Substitutions in a minibinder against a DUF488 protein

The target is a DUF488 domain-containing protein from Cyanophyceae, and the sequence used may be one domain of it. Its binding site consists mostly of loops bearing aromatic, polar and charged side chains.

Target sequence: MNKTSKDQYFILTFGYGNRVNYDTLLDYIKEFKIDFLIDVREKPRAWSRKWYGDQLEKFCHEQGIEYLSETTLGNVSGTSHWVSPDPKKAEQVLQDIAQKTQSKTVLLLCAEMDHHRCHRVEVAEKLQELIHLPIKHLE

Starting minibinder, 68 residues: SLKEDIEEFKEDIKNFLEMVSEKLERILKSGEPTAEKLENVQSEVIRFRGYAIKVLKQLIKKAKEENQ

Predicted structure:
């Protein structure tokens, strides 16, 4: 009757902030057994090449996890309030993600260290409406 | 090498300035420049300051080790 999974799955959020390496991200990947890293930046670029999308994809591949760059889940408002560059495509992308991530742990990545300053909170909440997993904002 | 690390940091500075300039341009083009939009640019500048300090500390440490 009560068929609860022993594994706990999450919608995680993470901001690379001013970090100079992947050490903390790697620790979280191992701790939470992250299956998918979804880059929610409008452009997968940064000050440092280390955080470029192609470098993150290579890192994720080395860790056996899938990297997805979803620029429509980015933010063009200039504030923490989420305004997608293409809201209709963003909605479709979230539906596609929800189908791919049933019974899996997903990490949403953007630049801001403090999740209160980042649109990823609103993106996570929208995804949660579709896949009903708890949200954790990683520091 | 130390020289390669310095060149990489120089490129980081260039990228930072370009990204901040682009955000300010969007503020100008989007109509009313609000304090909140400017505060978000300020937040990025503050984050880069912290990054730059960390990188320079690492470069200084590497330079001292190579002079041993």
């Amino acid at each position: 009757m009560n068929k609860t999974s022993k594994d706990q799955y999450f919608i995680l959020t993470f901001g690379y902030g001013n970090r100079v390496n992947y050490d903390t991200l790697l620790d979280y990947i191992k701790e939470f057994k992250i299956d998918f890293l979804i880059d929610v930046r409008e452009k997968p670029r940064a000050w440092s090449r280390k955080w470029y999308g192609d470098q993150l994809e290579k890192f994720c591949h080395e860790q056996g996890i899938e990297y997805l760059s979803e620029t429509t889940l980015g933010n063009v408002s200039g504030t923490s309030h989420w305004v997608s560059p293409d809201p209709k495509k963003a909605e479709q992308v979230l539906q596609d993600i929800a189908q791919k991530t049933q019974s899996k742990t997903v990490l949403l990545l953007c630049a801001e260290m403090d999740h209160h300053r980042c649109h990823r909170v609103e993106v996570a909440e929208k995804l949660q409406e579709l896949i009903h997993l708890p949200i954790k904002h990683l520091e | 090498s130390l020289k390669e690390d310095i060149e990489e940091f120089k490129e980081d500075i260039k990228n930072f300035l370009e990204m901040v300039s682009e955000k300010l341009e969007r503020i100008l083009k989007s109509g009313e420049p609000t304090a909140e939009k400017l505060e978000n640019v300020q937040s990025e500048v503050i984050r880069f300051r912290g990054y730059a300090i960390k990188v320079l500390k690492q470069l200084i440490k590497k330079a001292k080790e190579e002079n041993q």

All structures and binding effects here are computed predictions, and experiments might show something different.

The binder's first helix runs past target Glu42, Ala46, Trp47, Ser48 and Tyr52. Its second helix also meets target Trp47, along with Asn18, Val20, Gly78, Thr79, Glu112 and Arg117. Every substitution is in the binder, and each variant is compared with the baseline, the best design so far.

The first variant has serine in place of Glu36 and arginine in place of Lys54, both in the second helix. Predicted binding is much weaker. Glu36 rests against target Thr79, which serine only grazes. Arginine preserves hydrogen bonding to target Asn18 but gives up the lysine's packing on Val20, and binder Asn40 loses its hydrogen bond to target Arg117. Either substitution could be responsible.

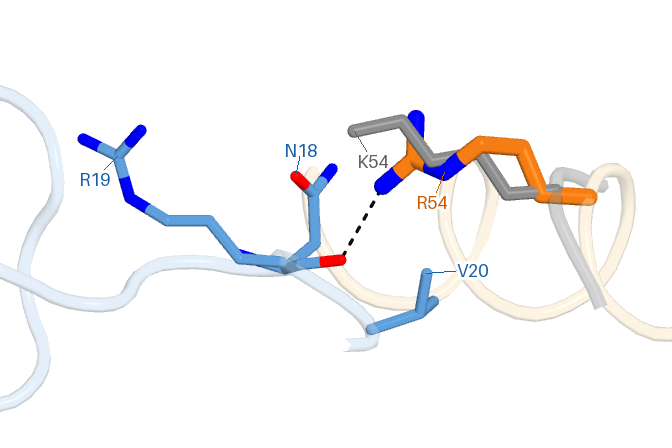
Arginine (orange) in place of binder Lys54 (gray), with target Asn18, Arg19 and Val20 in blue. Here and below, any dashes link polar atoms that lie close in one sampled model; the description keeps to bonds found in a majority of the models.

With phenylalanine in place of Glu36 and aspartate in place of Glu39, predicted affinity is lower. The ring lies against target Thr79, as the glutamate does. Asp39 keeps the backbone hydrogen bond to target Arg117 and adds a salt bridge to it, so the contacts do not explain the decline.

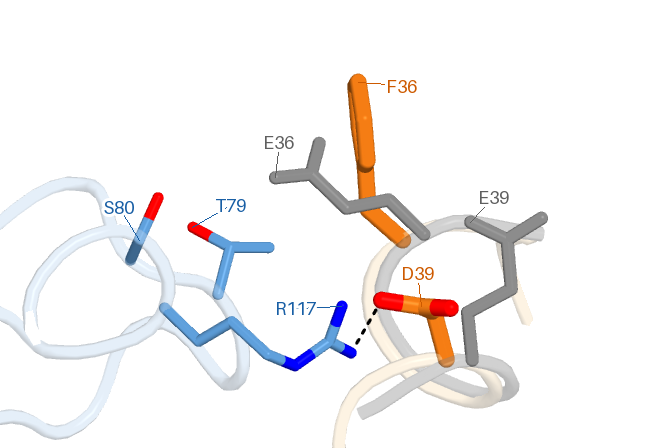
Phenylalanine in place of Glu36 and aspartate in place of Glu39, near target Thr79, Ser80 and Arg117.

In the first helix, phenylalanine in place of Asn15 and glutamine in place of Glu22 make predicted binding much weaker. Asn15 sits against target Trp47 and hydrogen bonds to its backbone and to target Tyr52, while Glu22 hardly reaches target Lys43. The variant cannot be placed reliably on the target. Phenylalanine's inability to make the amide's bonds is a plausible cause.

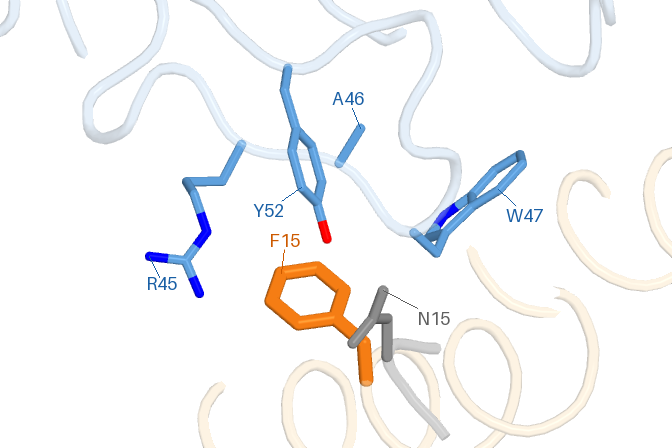
Phenylalanine in place of Asn15, with target Arg45, Ala46, Trp47 and Tyr52.

Tryptophan in place of Asn15, on its own, gives far lower predicted affinity. Again no dependable binding arrangement emerges, and this time the effect belongs to position 15. The space beside the target's Trp47 backbone and Tyr52 probably suits a compact amide, which both donates and accepts hydrogen bonds, better than a bulky ring.

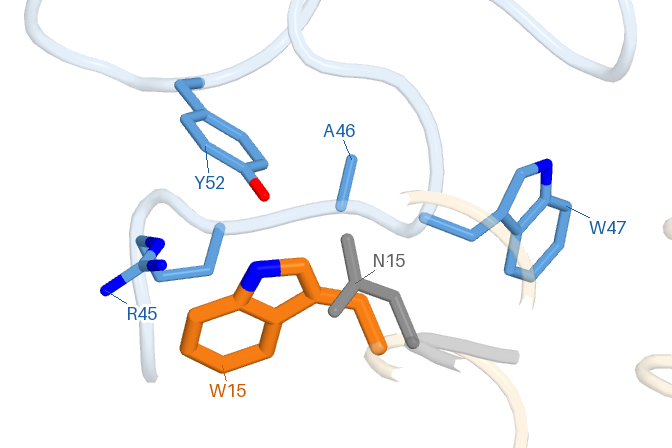
Tryptophan in place of Asn15, with target Arg45, Ala46, Trp47 and Tyr52.

Glutamine in place of binder Arg47, in the second helix, makes predicted binding stronger. The arginine packs against target Trp47 and Glu112 and forms a salt bridge with the latter. Glutamine still touches the tryptophan and hydrogen bonds to the glutamate instead. A shorter, neutral side chain may fit this partly aromatic spot at less cost in shedding water. This variant becomes the baseline.

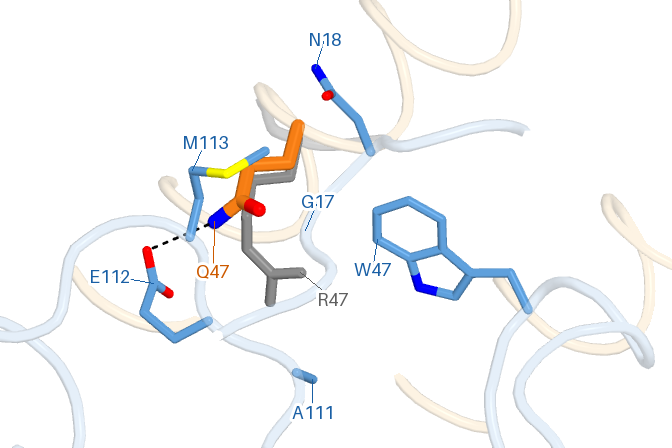
Glutamine in place of binder Arg47, among target Asn18, Trp47, Glu112 and Met113.

Next come glutamate in place of Phe16 and methionine in place of Glu44, and predicted affinity is much lower. In the baseline, these residues press on target Trp47 from different helices, and Glu44 also hydrogen bonds to it. Glu16 only brushes the ring, and Met44 has no lasting target contact. Binder Gln47 loses its contacts with target Trp47 and Glu112, and binder Asn15 its bond to the target backbone. New contacts at target Thr79 and Ser80 apparently cannot offset the disruption around the tryptophan.

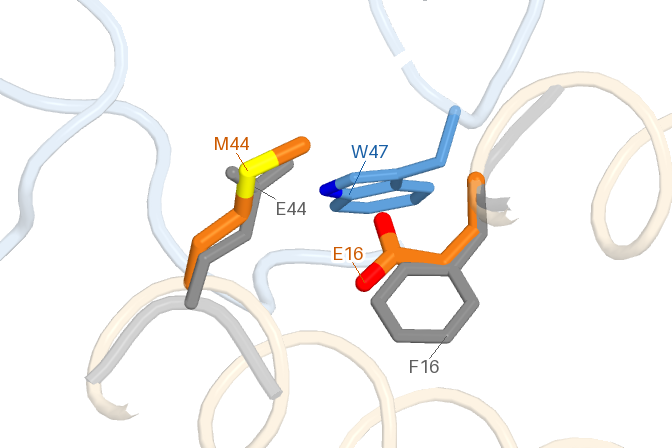
Glutamate in place of Phe16 and methionine in place of Glu44, around target Trp47.

Isoleucine in place of Tyr51, in the second helix, leaves predicted binding far weaker. The tyrosine spans target Asn18, Val20 and Trp47, whereas the isoleucine variant finds no convincing position on the target. A flat ring likely bridges these loops in a way that a shorter, branched side chain cannot.

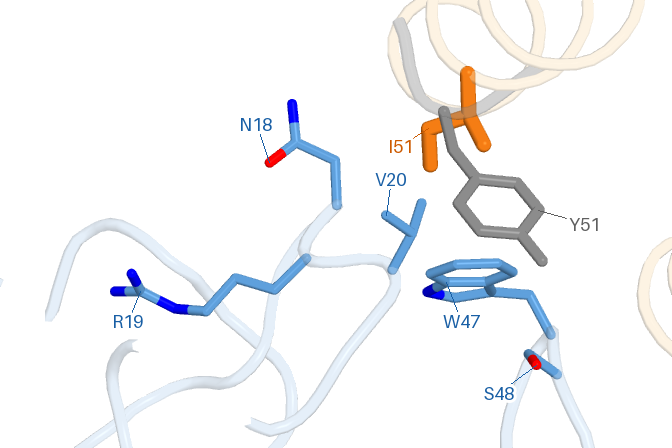
Isoleucine in place of Tyr51, beside target Asn18, Val20, Trp47 and Ser48.

With aspartate in place of Glu36 and serine in place of Asn40, predicted affinity is essentially unchanged. Aspartate maintains the packing on target Thr79. Serine loses the asparagine's hydrogen bonds to the target's Gly78 backbone and Arg117, and just skims Gly78. Those bonds may contribute little, unless the substitutions offset each other. Neither is carried forward.

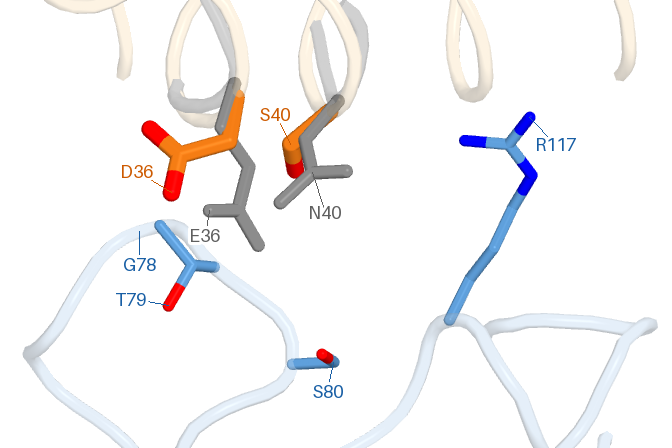
Aspartate in place of Glu36 and serine in place of Asn40, near target Gly78, Thr79 and Arg117.

A variant with glutamate in place of Asp12 and phenylalanine in place of Tyr51 has higher predicted affinity. In the first helix, Glu12 retains the packing on target Trp47 and Ser48 and adds a hydrogen bond to the serine, perhaps through its longer reach. Phe51 covers target Asn18, Val20 and Trp47 as the tyrosine does, and meets Ser48 too, so the hydroxyl seems dispensable. The credit cannot be divided, and both substitutions join Gln47 in the baseline.

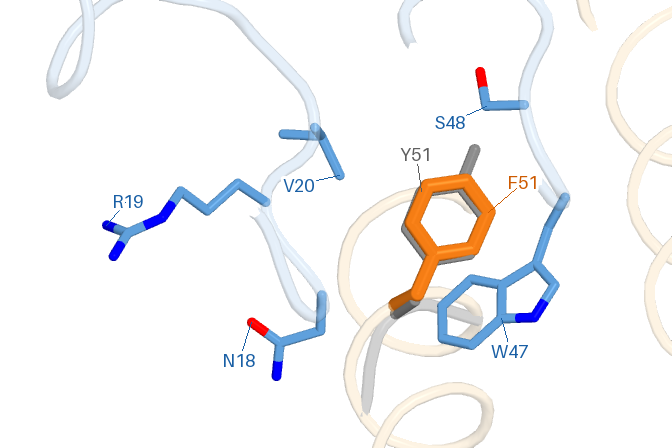
Phenylalanine in place of Tyr51, beside target Asn18, Val20, Trp47 and Ser48.

Tryptophan in place of binder Gln47 makes predicted binding much weaker. In this baseline, the glutamine lies against target Trp47 and hydrogen bonds to target Glu112 and the Met113 backbone. The variant's placement is too uncertain to assign contacts, but an indole is probably too large here and cannot reproduce the amide's bonding.

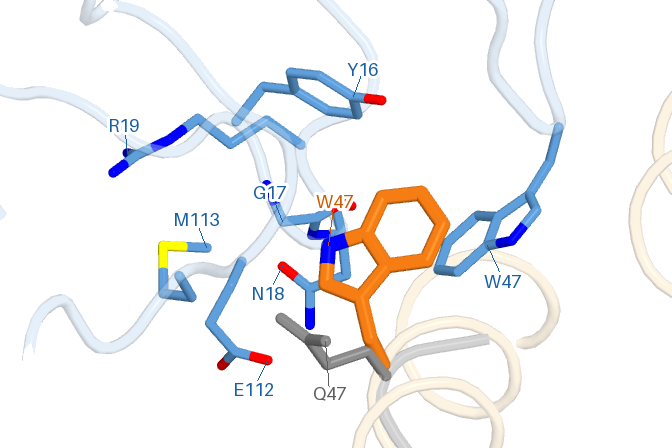
Tryptophan in place of binder Gln47, overlaid on the baseline's pose, with target Asn18, Trp47, Glu112 and Met113.

Threonine in place of Met19, leucine in place of Lys37 and glutamine in place of Ser43 together lower predicted affinity. Met19 covers target Ala46 and Trp47, while threonine scarcely reaches the tryptophan. Leucine settles on target Gly78, which the lysine only grazes, and glutamine trades the serine's hydrogen bond to target Glu112 for packing on Arg117. Binder Gln58 gains contact with target Val20, but binder Asn15 loses its bond to target Tyr52, and binder Arg26 its salt bridge to target Glu42. The losses seem to outweigh the new packing.

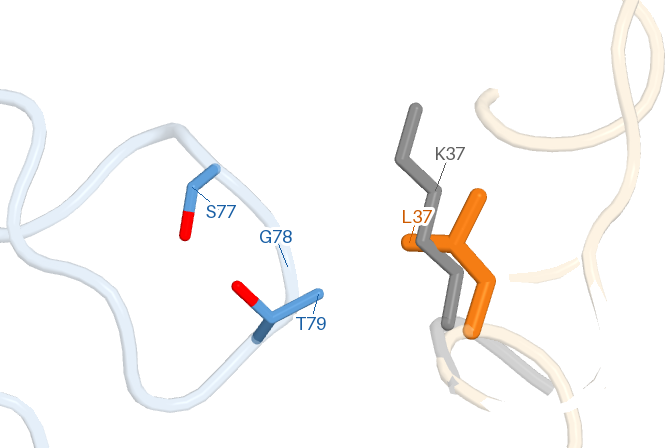
Leucine in place of Lys37, alongside target Ser77, Gly78 and Thr79.

With leucine in place of Glu8 and methionine in place of both Glu12 and Ser43, predicted binding is far weaker. Leu8 makes no stable contact where the glutamate forms a salt bridge with target Lys50. Met12 touches target Ser48 without the hydrogen bond or the Trp47 contact, and Met43 leans on target Arg117 instead of bonding to Glu112. Binder Glu44 and Gln47 also come away from target Trp47. Nonpolar side chains appear to be poor replacements for this set of polar ones.

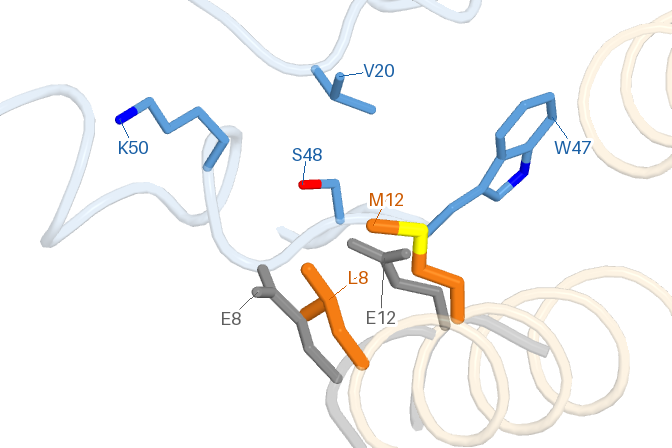
Methionine in place of Glu12 and leucine in place of Glu8, near target Trp47, Ser48 and Lys50.

Leucine in place of Glu12, paired with asparagine in place of Gln47, gives much lower predicted affinity. Leucine stays on target Trp47 but loses Ser48. Asparagine, a methylene shorter than glutamine, hardly meets target Trp47 and lacks the bonds to Glu112 and Met113. The links from binder Glu8, Ser43 and Phe51 to target Lys50, Glu112 and Ser48, respectively, also disappear. Reach may matter at binder position 47, though this pair does not isolate it.

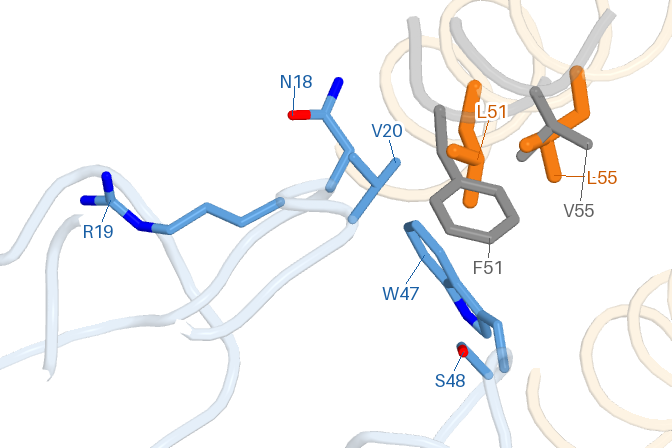
Leucine in place of Phe51 and of Val55, beside target Asn18, Val20, Trp47 and Ser48.

The combination of lysine in place of Glu36 and leucine in place of both Phe51 and Val55, tried just before that pair on the same baseline, makes predicted binding much weaker. In the baseline, Glu36 rests on target Thr79, Phe51 spans target Asn18, Val20, Trp47 and Ser48, and Val55 only brushes target Val20. The variant has no trustworthy placement. Loss of the ring is a likely contributor, given the isoleucine result, but the charge reversal and Leu55 may also matter.

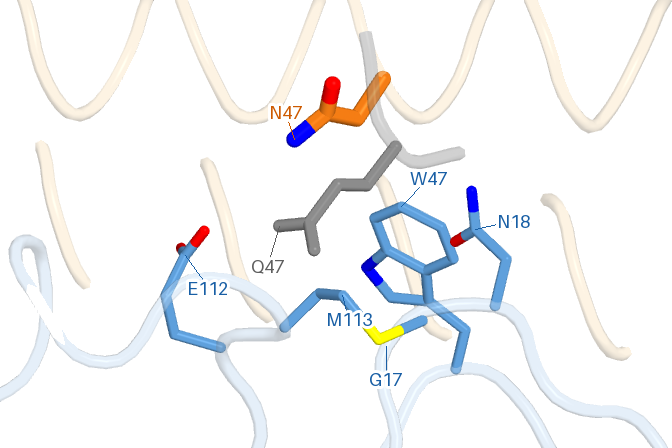
Asparagine in place of binder Gln47, among target Asn18, Trp47, Glu112 and Met113.

Isoleucine in place of Met19 leaves predicted affinity about level. Both side chains pack against target Ala46 and Trp47, suggesting that this first-helix position accepts different aliphatic shapes provided they cover that patch. The baseline keeps methionine.

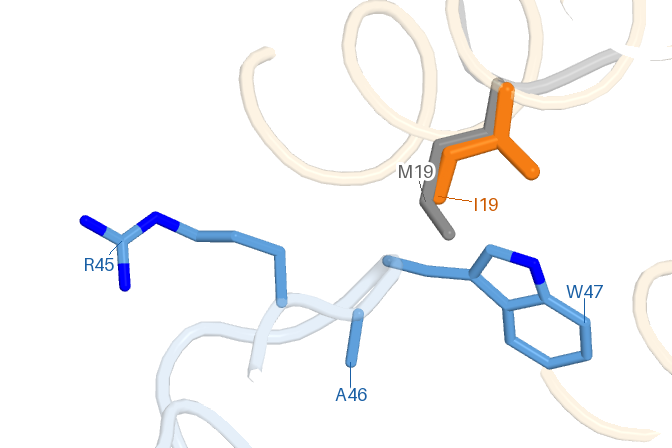
Isoleucine in place of Met19, next to target Arg45, Ala46 and Trp47.

With phenylalanine in place of Glu12, predicted binding is far weaker. The ring touches target Ser48 but cannot hydrogen bond to it, and the contact with target Trp47 is gone. Binder Met19 and Gln47 also leave that tryptophan, and binder Glu8 loses its salt bridge to target Lys50. Like the methionine and leucine variants, this suggests that position 12 prefers an acidic side chain to a hydrophobic one.

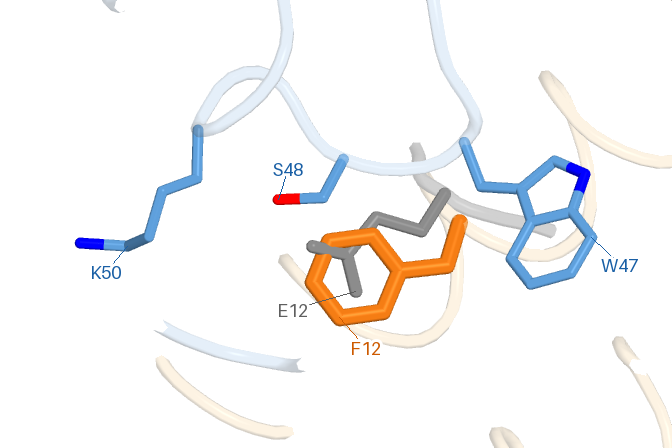
Phenylalanine in place of Glu12, near target Trp47, Ser48 and Lys50.

Valine in place of both Ile6 and Leu17, with leucine in place of Gly50, gives stronger predicted binding. Positions 6 and 17 have no persistent target contact before or after. In the second helix, Leu50 packs against target Asn18, which glycine barely reaches, and binder Gln47 gains a hydrogen bond to that asparagine while losing its bond to the target's Met113 backbone. Leucine may fill a gap and steady the helix, although the valines could contribute indirectly. All three enter the baseline.

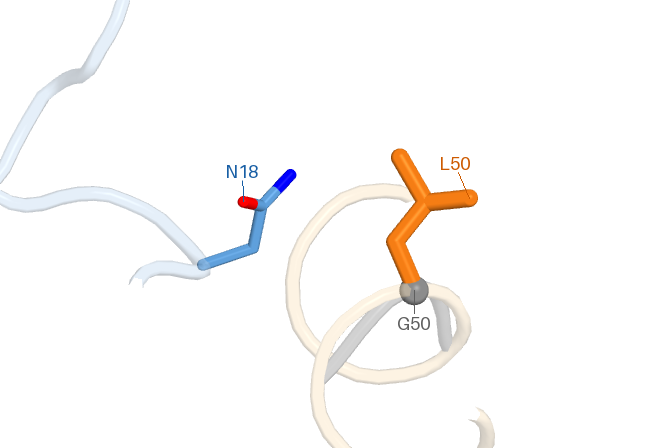
Leucine in place of binder Gly50, beside target Asn18.

Leucine in place of Asn15, phenylalanine in place of Met19 and tryptophan in place of Glu22 yield much lower predicted affinity. Leu15 still meets target Trp47 but lacks the hydrogen bonds to its backbone and to Tyr52. Phe19 keeps target Trp47 and loses Ala46, while Trp22 lacks even the glutamate's faint contact with target Lys43. Binder Glu12 slips off the target tryptophan. Binder Arg26 is no longer near the like charge of target Lys43, but any relief seems smaller than these losses.

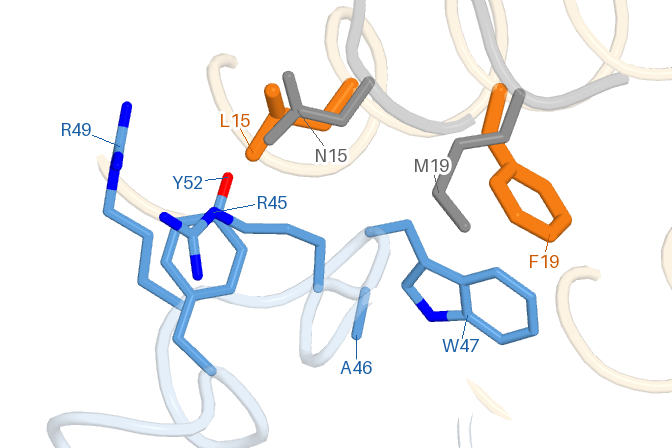
Leucine in place of Asn15 and phenylalanine in place of Met19, with target Ala46, Trp47 and Tyr52.

With aspartate in place of Glu12, histidine in place of Asn15 and glycine in place of Phe48, predicted binding is far weaker. Each of the original residues packs against target Trp47, and the variant's position on the target is unresolved. Glycine removes a ring and may loosen the second helix, while histidine may not match the asparagine's bonding geometry. Aspartate, present in the starting design, seems a less likely cause.

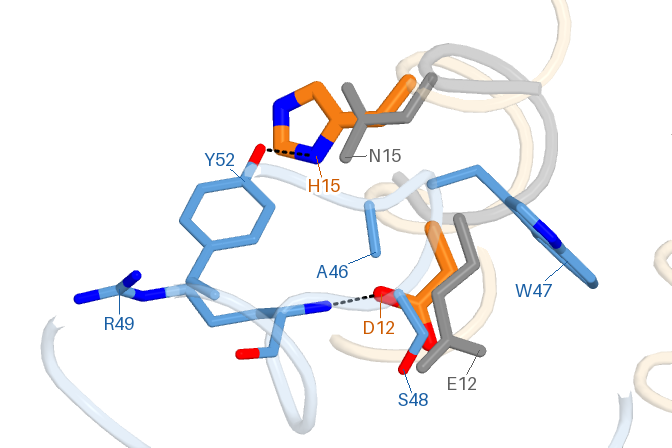
Histidine in place of Asn15 and aspartate in place of Glu12, with target Trp47, Ser48 and Tyr52.

The best design overall differs from the start at Val6, Glu12, Val17, Gln47, Leu50 and Phe51. Its predicted binding is much stronger than the starting design's, and its interface is modelled with confidence.

Final sequence: SLKEDVEEFKEEIKNFVEMVSEKLERILKSGEPTAEKLENVQSEVIQFRLFAIKVLKQLIKKAKEENQ

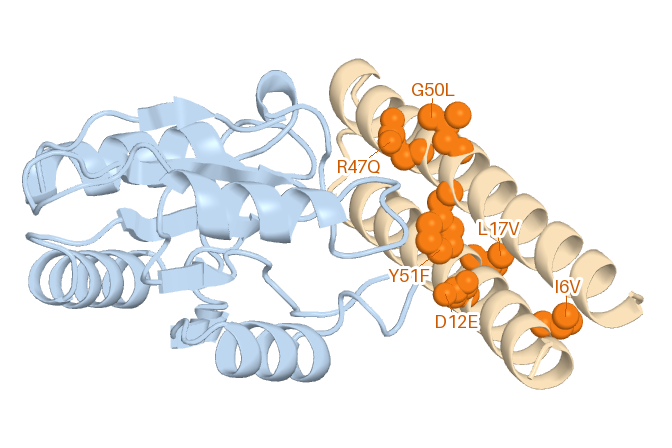
The final complex, with the target pale blue, the binder pale orange and side chains that differ from the start as orange spheres.

The predictions favor a binder that surrounds target Trp47 with both nonpolar packing and hydrogen bonds. Binder Phe16 and Phe48 supply rings, position 19 takes methionine or isoleucine, and Glu44 bonds to the tryptophan. Binder Asn15 offers a small amide to the target's Trp47 backbone and Tyr52, and binder Glu12 a carboxylate to target Ser48.

Toward target Asn18 and Val20, the predictions favor an aromatic ring at binder position 51, accompanied in the best design by Leu50 and Lys54. Glutamine is the preferred residue tried at binder position 47, and in the final complex it bonds to target Asn18. Contacts near target Gly78 and Thr79 tolerate some shortening of polar side chains, while added packing there brings no evident predicted benefit. The things to avoid are bulky rings at binder positions 12, 15 and 47, an aliphatic side chain at 51, and combinations that strip packing or hydrogen bonds from around target Trp47.